# Reading an antibody interface with a Pseudomonas lipoprotein

An isoleucine sits in a surface loop of our target, a Pseudomonas lipoprotein, offering a hydrophobic side chain among polar neighbours. The binder is an antibody Fv.

Target: MLKNIVAVIAFACAPAWAAKTPEPFTGIDYSGRYECNGKDSHIGAFKGVVDMQLNAKQSTGKYGAYSFILTLEDKSRYDGFAAATSDILAVYFAHTDPALKDYGIGVAQLVPTPEGKASFIKYYYGPEYEGGGHGMEHCVRS

Starting design: VH: QVQLVQSGAEVKKPGASVKVSCKASGYKSTKYVAHWVRQAPGQGLEWMGYIITHNGITKYNEKFKGKATMTSDTSASTAYMELSSLRSDDTAVYYCARILPESLTAFGYWGQGTTVTVSS VL: DIVMTQSPSTLSASVGDRVTITCKASQSVGLGLAWYQQKPGKAPKLLISDANTLQSGVPSRFSGSGSGTEFTLTISSLQPDDFATYFCQQYEESPPTFGQGTKLEIK

Predicted complex (target, then binder):
Amino acid sequence: MLKNIVAVIAFACAPAWAAKTPEPFTGIDYSGRYECNGKDSHIGAFKGVVDMQLNAKQSTGKYGAYSFILTLEDKSRYDGFAAATSDILAVYFAHTDPALKDYGIGVAQLVPTPEGKASFIKYYYGPEYEGGGHGMEHCVRS
Amino acid sequence: QVQLVQSGAEVKKPGASVKVSCKASGYKSTKYVAHWVRQAPGQGLEWMGYIITHNGITKYNEKFKGKATMTSDTSASTAYMELSSLRSDDTAVYYCARILPESLTAFGYWGQGTTVTVSS
Amino acid sequence: DIVMTQSPSTLSASVGDRVTITCKASQSVGLGLAWYQQKPGKAPKLLISDANTLQSGVPSRFSGSGSGTEFTLTISSLQPDDFATYFCQQYEESPPTFGQGTKLEIK
């Protein structure tokens, strides 16, 4: 079987994709620090801070790519990424200790507050942690 | 059918300590988040904190830091709460509870309670 | 901490009466409020979550209303099984906090 040769050939073809120049990002930049209040199916009410930062090289047209970091009051940290359209945000997050199997995905609606600040309301689903769980999170950019 | 079964009543003297247990039964999993709630005689309920049984992570209500210590034994599906340096105003019923998942934060499952009496 | 204040502390009523118990929060908790029933020597039982969502197996004579800082538990036609103590609980913010209770007694 020529699996090793096929893998080398597939690896060699990857550089051709680097020649394309993506369209510049023209969407709304949701980068910033967000103060968050959440409710979790296991621990109940919690507070946290979300830091989002646009990755301009991975953003194109209306689509934004972001780093996503959630820090809770107890300093627990969840690292992840987000993808956004105009008013929809998709999020992946995972606890920095992978042994906990505390990771999940979320979907959020981006809406301004009455005061005009960026905010989102996120539903999230964690499939493994404590047999699965979910929550709601309301975050407002400071 | 979820059941939370607690250890029996305790009578203690001031200065002693007590350890209350809460075992989950009727579940297929030995992992859960145990919340602790106390009720002093003739009074309301106070949330004391929680423990995540499989990894030992805890959160305490500031009021009970230094008084309560929560631990767990995942193999036995059991959470523990130890109260130290007991005083007469620690006399209360101590409940373990679990959040009803569809409500996110309301306590849908309760143990039967453990009465701790501290008397000289 | 959010202080939850119930009124009245004690309520005397007869079977068939409509009764109302009020819970007031020291700051807005939105809809993040639950009601519990507790009988002597027993653990609390969840009746209502999210201010107005009746739990499975709870009789329809129980209802909840309100939002923000004022909430009401109503029993439309009191039954003998309803004589108990009732607690509200906010869970919008940590720590979750409870009202002091309302004891519902037979007149």
């Amino acid at each position: 079987m020529l699996k090793n040769i096929v893998a080398v050939i597939a690896f060699a073809c990857a550089p051709a994709w680097a020649a394309k120049t993506p369209e510049p990002f023209t969407g709304i930049d949701y980068s910033g620090r967000y103060e968050c209040n959440g409710k979790d199916s296991h621990i109940g009410a919690f507070k946290g801070v979300v830091d989002m930062q646009l990755n301009a090289k991975q953003s194109t047209g209306k689509y934004g790519a972001y780093s996503f970091i959630l820090t809770l009051e107890d300093k627990s940290r969840y690292d992840g990424f987000a993808a956004a359209t105009s008013d929809i945000l998709a999020v992946y997050f995972a606890h920095t200790d992978p042994a906990l199997k505390d990771y999940g995905i979320g979907v959020a609606q981006l809406v301004p507050t009455p005061e005009g600040k960026a905010s989102f309301i996120k539903y999230y689903y964690g499939p493994e942690y404590e047999g699965g769980g979910h929550g709601m999170e309301h975050c407002v950019r400071s | 059918q979820v059941q939370l079964v607690q250890s029996g009543a305790e009578v203690k003297k001031p200065g002693a300590s007590v350890k209350v247990s809460c075992k989950a039964s009727g579940y297929k999993s030995t992992k859960y988040v145990a919340h602790w709630v106390r009720q002093a005689p003739g009074q309301g309920l106070e949330w004391m904190g929680y423990i995540i049984t499989h990894n030992g992570i805890t959160k305490y209500n500031e009021k009970f830091k230094g008084k309560a210590t929560m631990t767990s034994d995942t193999s036995a599906s059991t959470a523990y709460m130890e109260l130290s340096s007991l005083r007469s105003d620690d006399t209360a019923v101590y409940y373990c509870a679990r959040i009803l998942p569809e409500s996110l934060t309301a306590f849908g499952y309760w143990g039967q309670g453990t009465t701790v009496t501290v008397s000289s | 901490d959010i202080v939850m204040t119930q009124s009245p502390s004690t309520l005397s009523a007869s079977v068939g009466d409509r009764v109302t118990i009020t819970c007031k929060a020291s700051q807005s908790v939105g809809l993040g409020l639950a009601w519990y029933q507790q009988k002597p020597g027993k653990a609390p039982k969840l009746l209502i979550s999210d201010a107005n969502t009746l739990q499975s197996g709870v009789p329809s004579r129980f209802s909840g209303s309100g939002s923000g800082t004022e909430f009401t538990l109503t029993i439309s036609s009191l039954q003998p099984d309803d004589f108990a103590t009732y607690f509200c609980q906010q869970y919008e913010e940590s720590p979750p906090t409870f009202g002091q209770g309302t004891k519902l007694e037979i007149k």

Numbering is sequential along each chain. Binder residues are marked heavy or light, and unmarked ones, like that isoleucine, I43, belong to the target. All structures and binding outcomes here are computed rather than measured. Each variant is built on, and compared with, the working design, the best so far, and only beneficial variants are carried forward.

## Heavy H35R + I99S + L104Q, light S94M

What happens when three heavy positions become more polar and a light serine becomes methionine?

Prediction: The variant is deleterious. Originally, heavy H35 hydrogen-bonds to the H42 backbone, heavy I99 rests against S41 and I43, and heavy L104 nestles between K39–S41 and H134–M136. The variant cannot be placed reliably, so disruption of these contacts is only an inference.

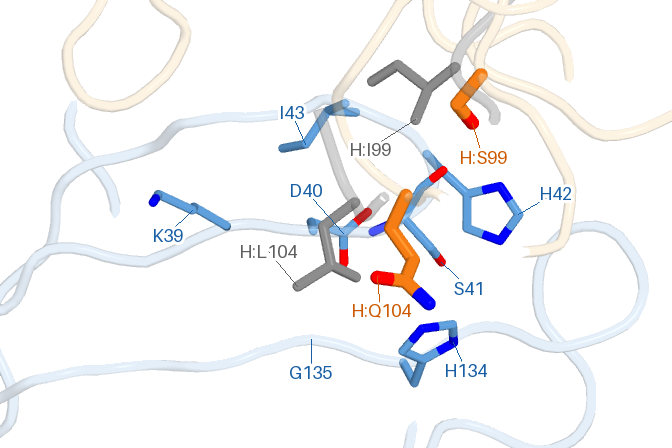
Heavy L104Q + I99S laid onto the earlier pose near K39–I43, with old side chains gray, new ones orange and target residues blue. Each close-up shows one of several predicted models, with close polar atoms joined by dashes; only those that persist from model to model count as bonds in the text.

## Heavy Y32D + I99M + L104E

How do two acids and a methionine fare in CDR-H1 and CDR-H3?

Prediction: They are deleterious, and the binding geometry is uncertain. Heavy L104 lies against D40, so a glutamate there may suffer both burial and repulsion, though its effect is not isolated.

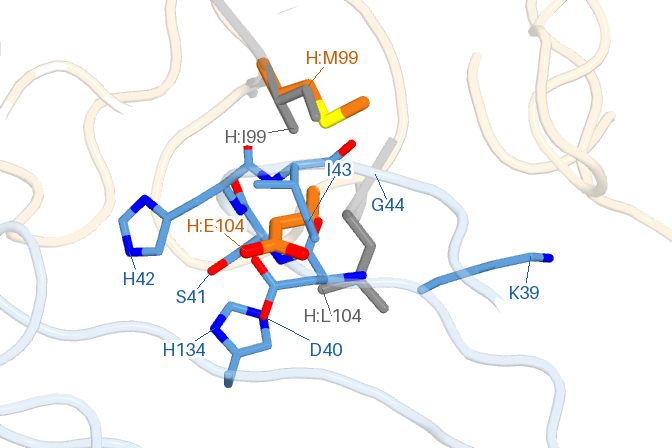
Heavy L104E + I99M overlaid on the earlier pose beside K39–G44 and H134.

## Heavy K31N + P101L, light Y91W + E92D

What follows from a set that enlarges a ring and shortens an acid in CDR-L3?

Prediction: The effect is neutral. Light W91 lies against I43, G44 and A45, where tyrosine only grazed the target. Light D92 preserves the salt bridge to K39, and heavy L101 keeps the backbone hydrogen bond to H134. The added packing brings no evident net gain.

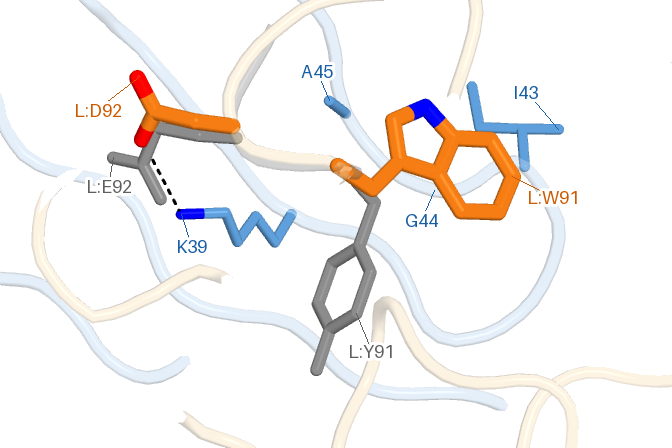
Light Y91W + E92D with K39 and I43–A45.

## Heavy N55K + E102S, light G32S

Does adding a lysine and two serines matter?

Prediction: The combination is beneficial and becomes the working design. Heavy K55 keeps asparagine's contact with L100, reaches Y129 and pairs its positive charge with D102. Light S32 adds a hydrogen bond to K39, while heavy 102 has no stable contact either way. These gains may outweigh the loss of heavy K59's salt bridge to E73.

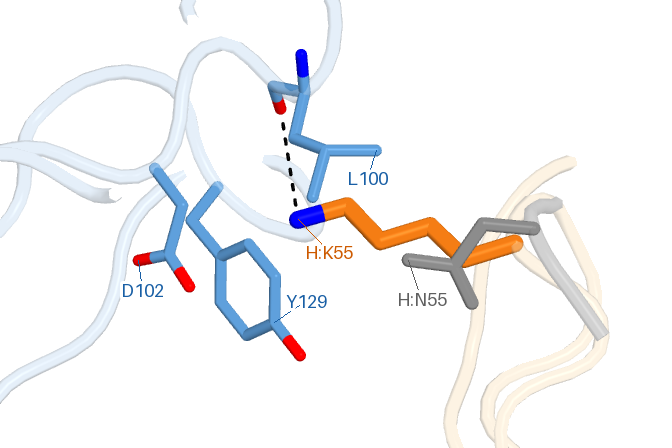
Heavy N55K among L100, D102 and Y129.

## Heavy I52L, light Y91F + S94D

Suppose a branch moves in CDR-H2, while CDR-L3 takes phenylalanine and aspartate?

Prediction: This is beneficial, and all three replacements carry forward. Light F91 settles against I43, G44 and A45, suggesting that the ring fits better without its hydroxyl. Heavy L52 adds E130 to its Y129 contact, while light D94 only brushes A45.

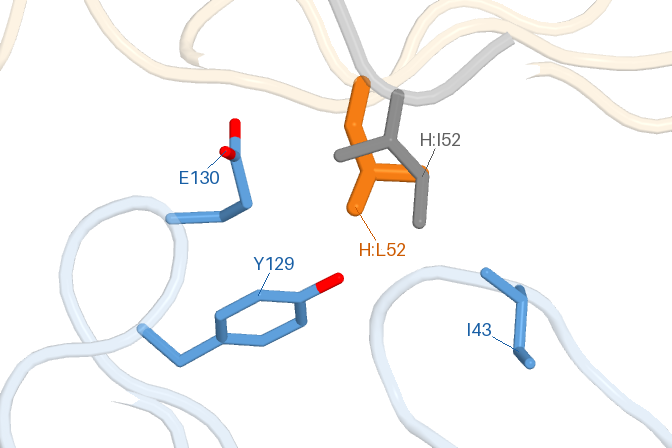
Heavy I52L with I43, Y129 and E130.

## Heavy S102E, light F91Y + D94S

What if three positions return to their starting residues?

Prediction: The return is deleterious. Light Y91 gives up phenylalanine's packing along I43–A45. That is the likeliest cause, since contacts at the other two positions hardly change.

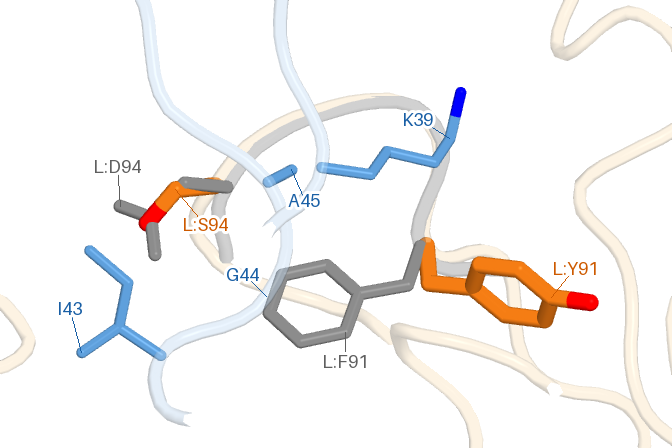
Light F91Y + D94S beside K39 and I43–A45.

## Heavy S29R + Y50L, light S32R

How does the site respond to two arginines and a leucine?

Prediction: The result is strongly deleterious, with no dependable placement. Heavy S29 and light S32 had skimmed G131 and K39, respectively, and heavy Y50 lay against I43. Crowding, repulsion from K39 and loss of the ring are all plausible causes.

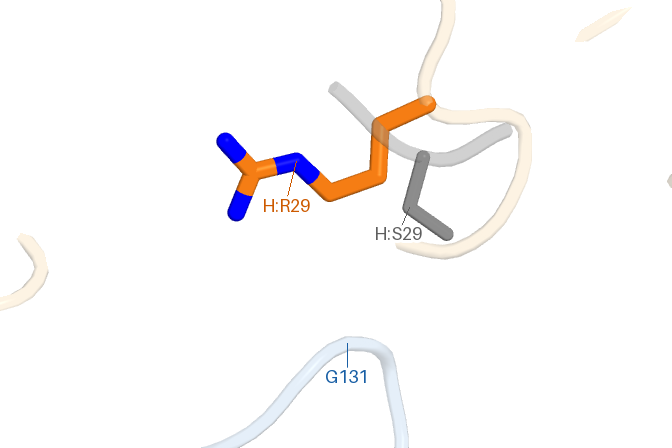
Heavy S29R superimposed on the earlier pose near G131.

## Heavy Y50A + I99P + L104I, light S32N

What comes of changing shapes without changing charge?

Prediction: These replacements are strongly deleterious, leaving the complex uncertain. Alanine removes heavy Y50's ring from I43, proline may distort CDR-H3 near S41, and isoleucine branches differently in heavy L104's niche. Their effects cannot be separated.

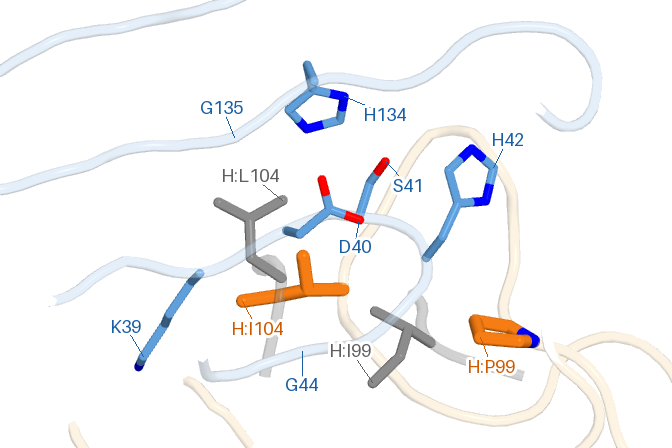
Heavy L104I + I99P with K39–H42, H134 and G135.

## Heavy L52Q + I57W + P101L

How do glutamine and tryptophan do in CDR-H2, alongside leucine in CDR-H3?

Prediction: Together they are deleterious. Heavy Q52 trades packing against Y129 and E130 for an I43 contact and a hydrogen bond to Y129. Heavy W57 meets S76 and H95 instead of L100. With contacts also gained elsewhere, the decline has no clear explanation.

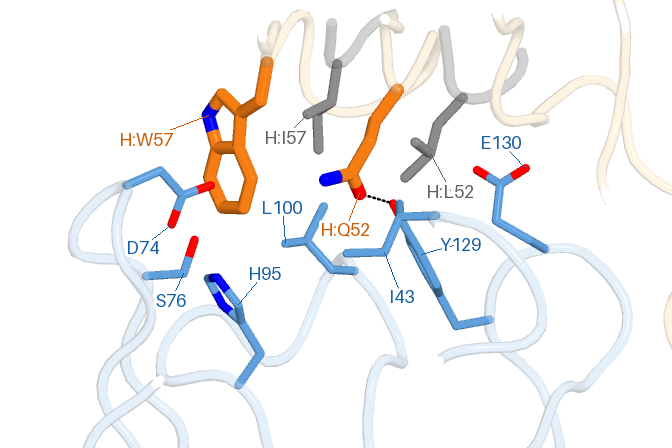
Heavy L52Q + I57W amid I43, S76, H95, L100 and Y129.

## Heavy G108A, light F91Y + D94S

What if the two light reversions accompany an extra methyl group in CDR-H3?

Prediction: The variant is severely deleterious. Light Y91 again loses its packing along I43–A45, and heavy L52 lets go of E130. Heavy A108 makes no lasting target contact, so any contribution is presumably indirect, perhaps through loop shape.

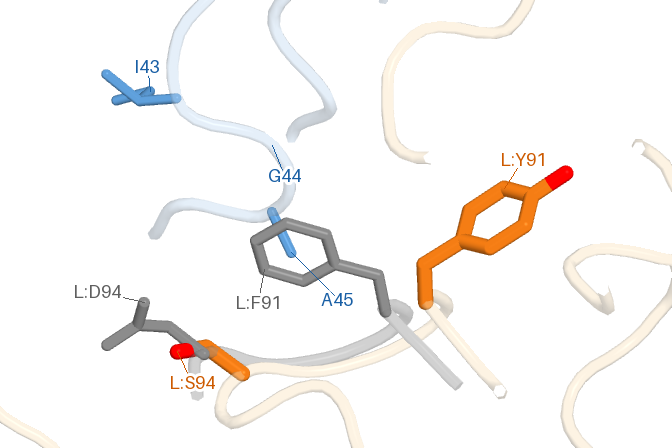
Light F91Y + D94S next to I43, G44 and A45.

## Heavy I99N + P101Q, light E92D

What do two amides in CDR-H3 and a shorter light acid bring?

Prediction: They are strongly deleterious, and no trustworthy arrangement emerges. Light D92 kept its K39 salt bridge in the neutral variant, so suspicion falls on the heavy replacements, which make nonpolar positions polar, including one against S41.

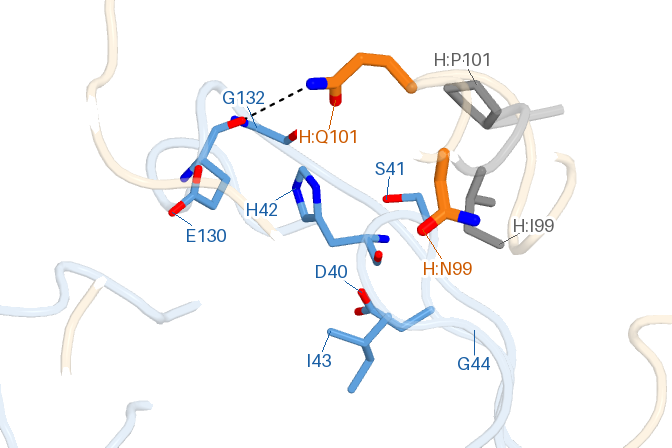
Heavy I99N + P101Q with D40–G44, E130 and G132.

## Heavy H54N + L104E, light E93I

How does glutamate at heavy 104 behave in different company?

Prediction: This set is highly deleterious and cannot be positioned with confidence. Heavy H54 and light E93 had only glancing contacts, so exchanging the well-packed leucine for an acid beside D40 is the probable cause.

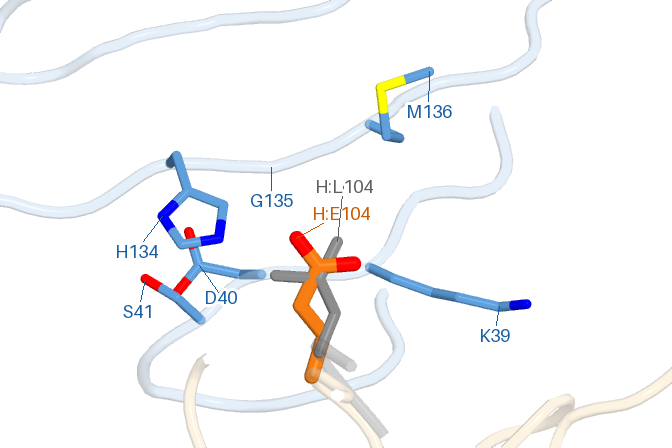
Heavy L104E with K39–S41 and H134–M136.

## Heavy H54N + K55R, light E92L

What happens when asparagine and arginine enter CDR-H2 and a light acid becomes leucine?

Prediction: The outcome is deleterious. Light L92 cannot form glutamate's salt bridge with K39. Heavy R55 keeps L100 and adds a hydrogen bond to the A99 backbone, apparently too little to compensate.

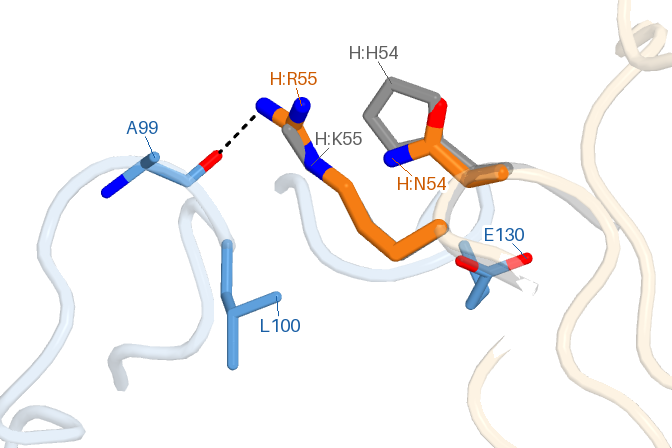
Heavy K55R + H54N near A99, L100 and E130.

## Heavy H35S + Y50I + H54K

Suppose three heavy rings give way to open side chains?

Prediction: The change is strongly deleterious. Heavy S35 loses both the hydrogen bond to the H42 backbone and the contact with I43. Heavy I50 still meets I43 and heavy K54 still grazes E130, which points to serine's short reach as the main problem.

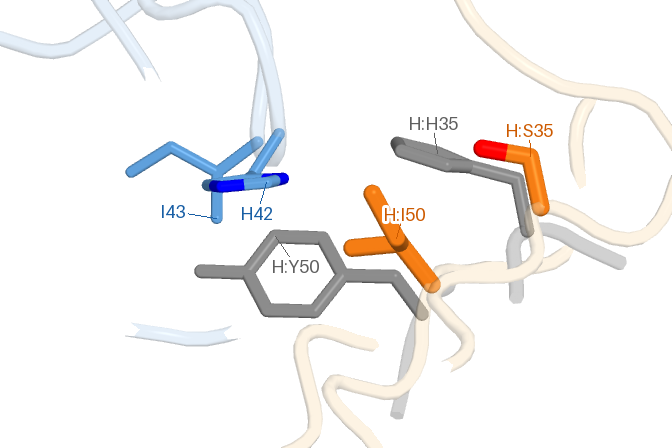
Heavy Y50I + H35S beside H42 and I43.

## Heavy K28G + L52I + T105G, light D94S

What do two glycines and two reversions do?

Prediction: They are beneficial, giving a new working design. Heavy G28 forms a backbone hydrogen bond to E130, where lysine had no stable contact. Heavy I52 shifts from Y129 and E130 to I43, and light S94 closes against A45, although heavy G105 gives up K39. Elsewhere, heavy H54 meets Y129 and heavy K55 regains its D102 salt bridge. The glycines may let the loops resettle, but neither is tested alone.

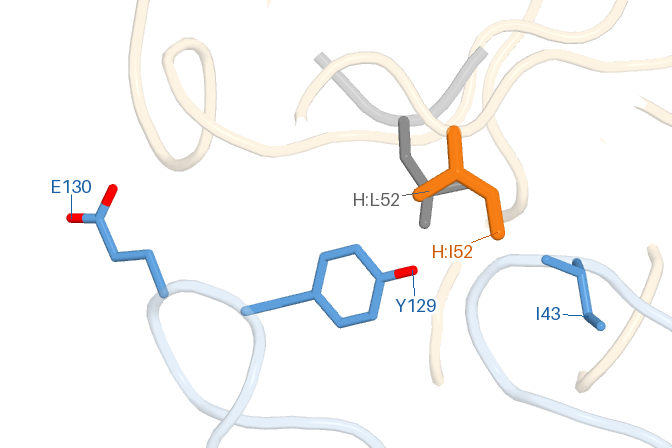
Heavy L52I with I43, Y129 and E130.

## Heavy Y32F + H54R + K55Y

Does it matter where the rings and positive charge sit?

Prediction: This rearrangement is deleterious. Heavy Y55 contacts L100 and Y129 but forfeits lysine's salt bridges to D102 and E128. Heavy R54 loses histidine's hydrogen bond to E128 and its packing against Y129. The acidic patch seems to need precisely placed partners.

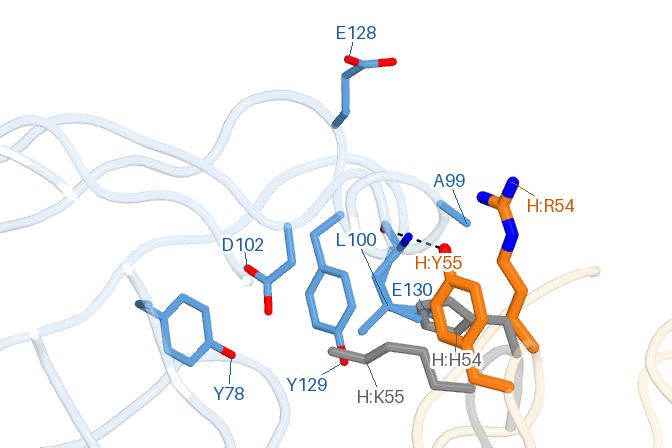
Heavy K55Y + H54R around L100, D102 and E128–E130.

## Heavy Y32N + I52Y + K55N

How do two asparagines and a tyrosine compare?

Prediction: They are deleterious. Heavy Y52 reaches Y129 as well as I43, but heavy H54 loses Y129. Heavy N55 retains L100 without the salt bridges, again suggesting that lysine's charge matters.

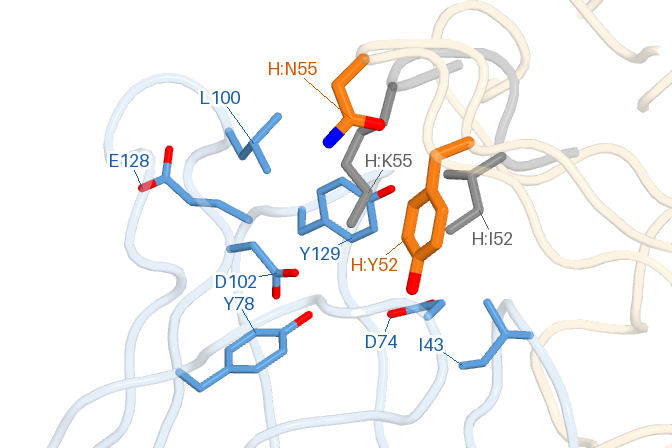
Heavy K55N + I52Y with I43, L100, D102, E128 and Y129.

## What does this target want from a binder?

The best design overall comes from heavy K28G + L52I + T105G with light D94S, and is predicted to be far better than the start. Its net replacements are heavy K28G + N55K + E102S + T105G and light G32S + Y91F.

Final design: VH: QVQLVQSGAEVKKPGASVKVSCKASGYGSTKYVAHWVRQAPGQGLEWMGYIITHKGITKYNEKFKGKATMTSDTSASTAYMELSSLRSDDTAVYYCARILPSSLGAFGYWGQGTTVTVSS VL: DIVMTQSPSTLSASVGDRVTITCKASQSVGLSLAWYQQKPGKAPKLLISDANTLQSGVPSRFSGSGSGTEFTLTISSLQPDDFATYFCQQFEESPPTFGQGTKLEIK

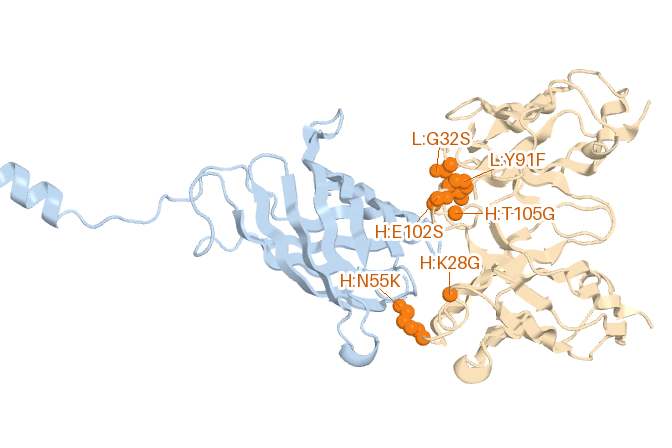
The whole final complex, target pale blue and binder pale orange, with side chains that differ from the start as orange spheres.

The predictions favor surrounding I43 with nonpolar and aromatic side chains at heavy V33, Y50, I52 and I99, while heavy H35 hydrogen-bonds to the neighbouring backbone. They favor leucine at heavy 104, between K39–S41 and H134–M136. At light 91 they lean toward phenylalanine over tyrosine, although that ring is not among the final model's main contacts.

Around this core, they favor complementary partners: an acid at light 92 for K39, lysine at heavy 55 for D102 and E128, histidine at heavy 54 for E128 and Y129, and a CDR-H1 backbone within reach of E130.

They disfavor polar replacements at heavy 99 and 104, removal of the rings at heavy 35 and 50, and uncharged residues at heavy 55 or light 92. Because every variant combines several replacements, each single-position preference remains an inference.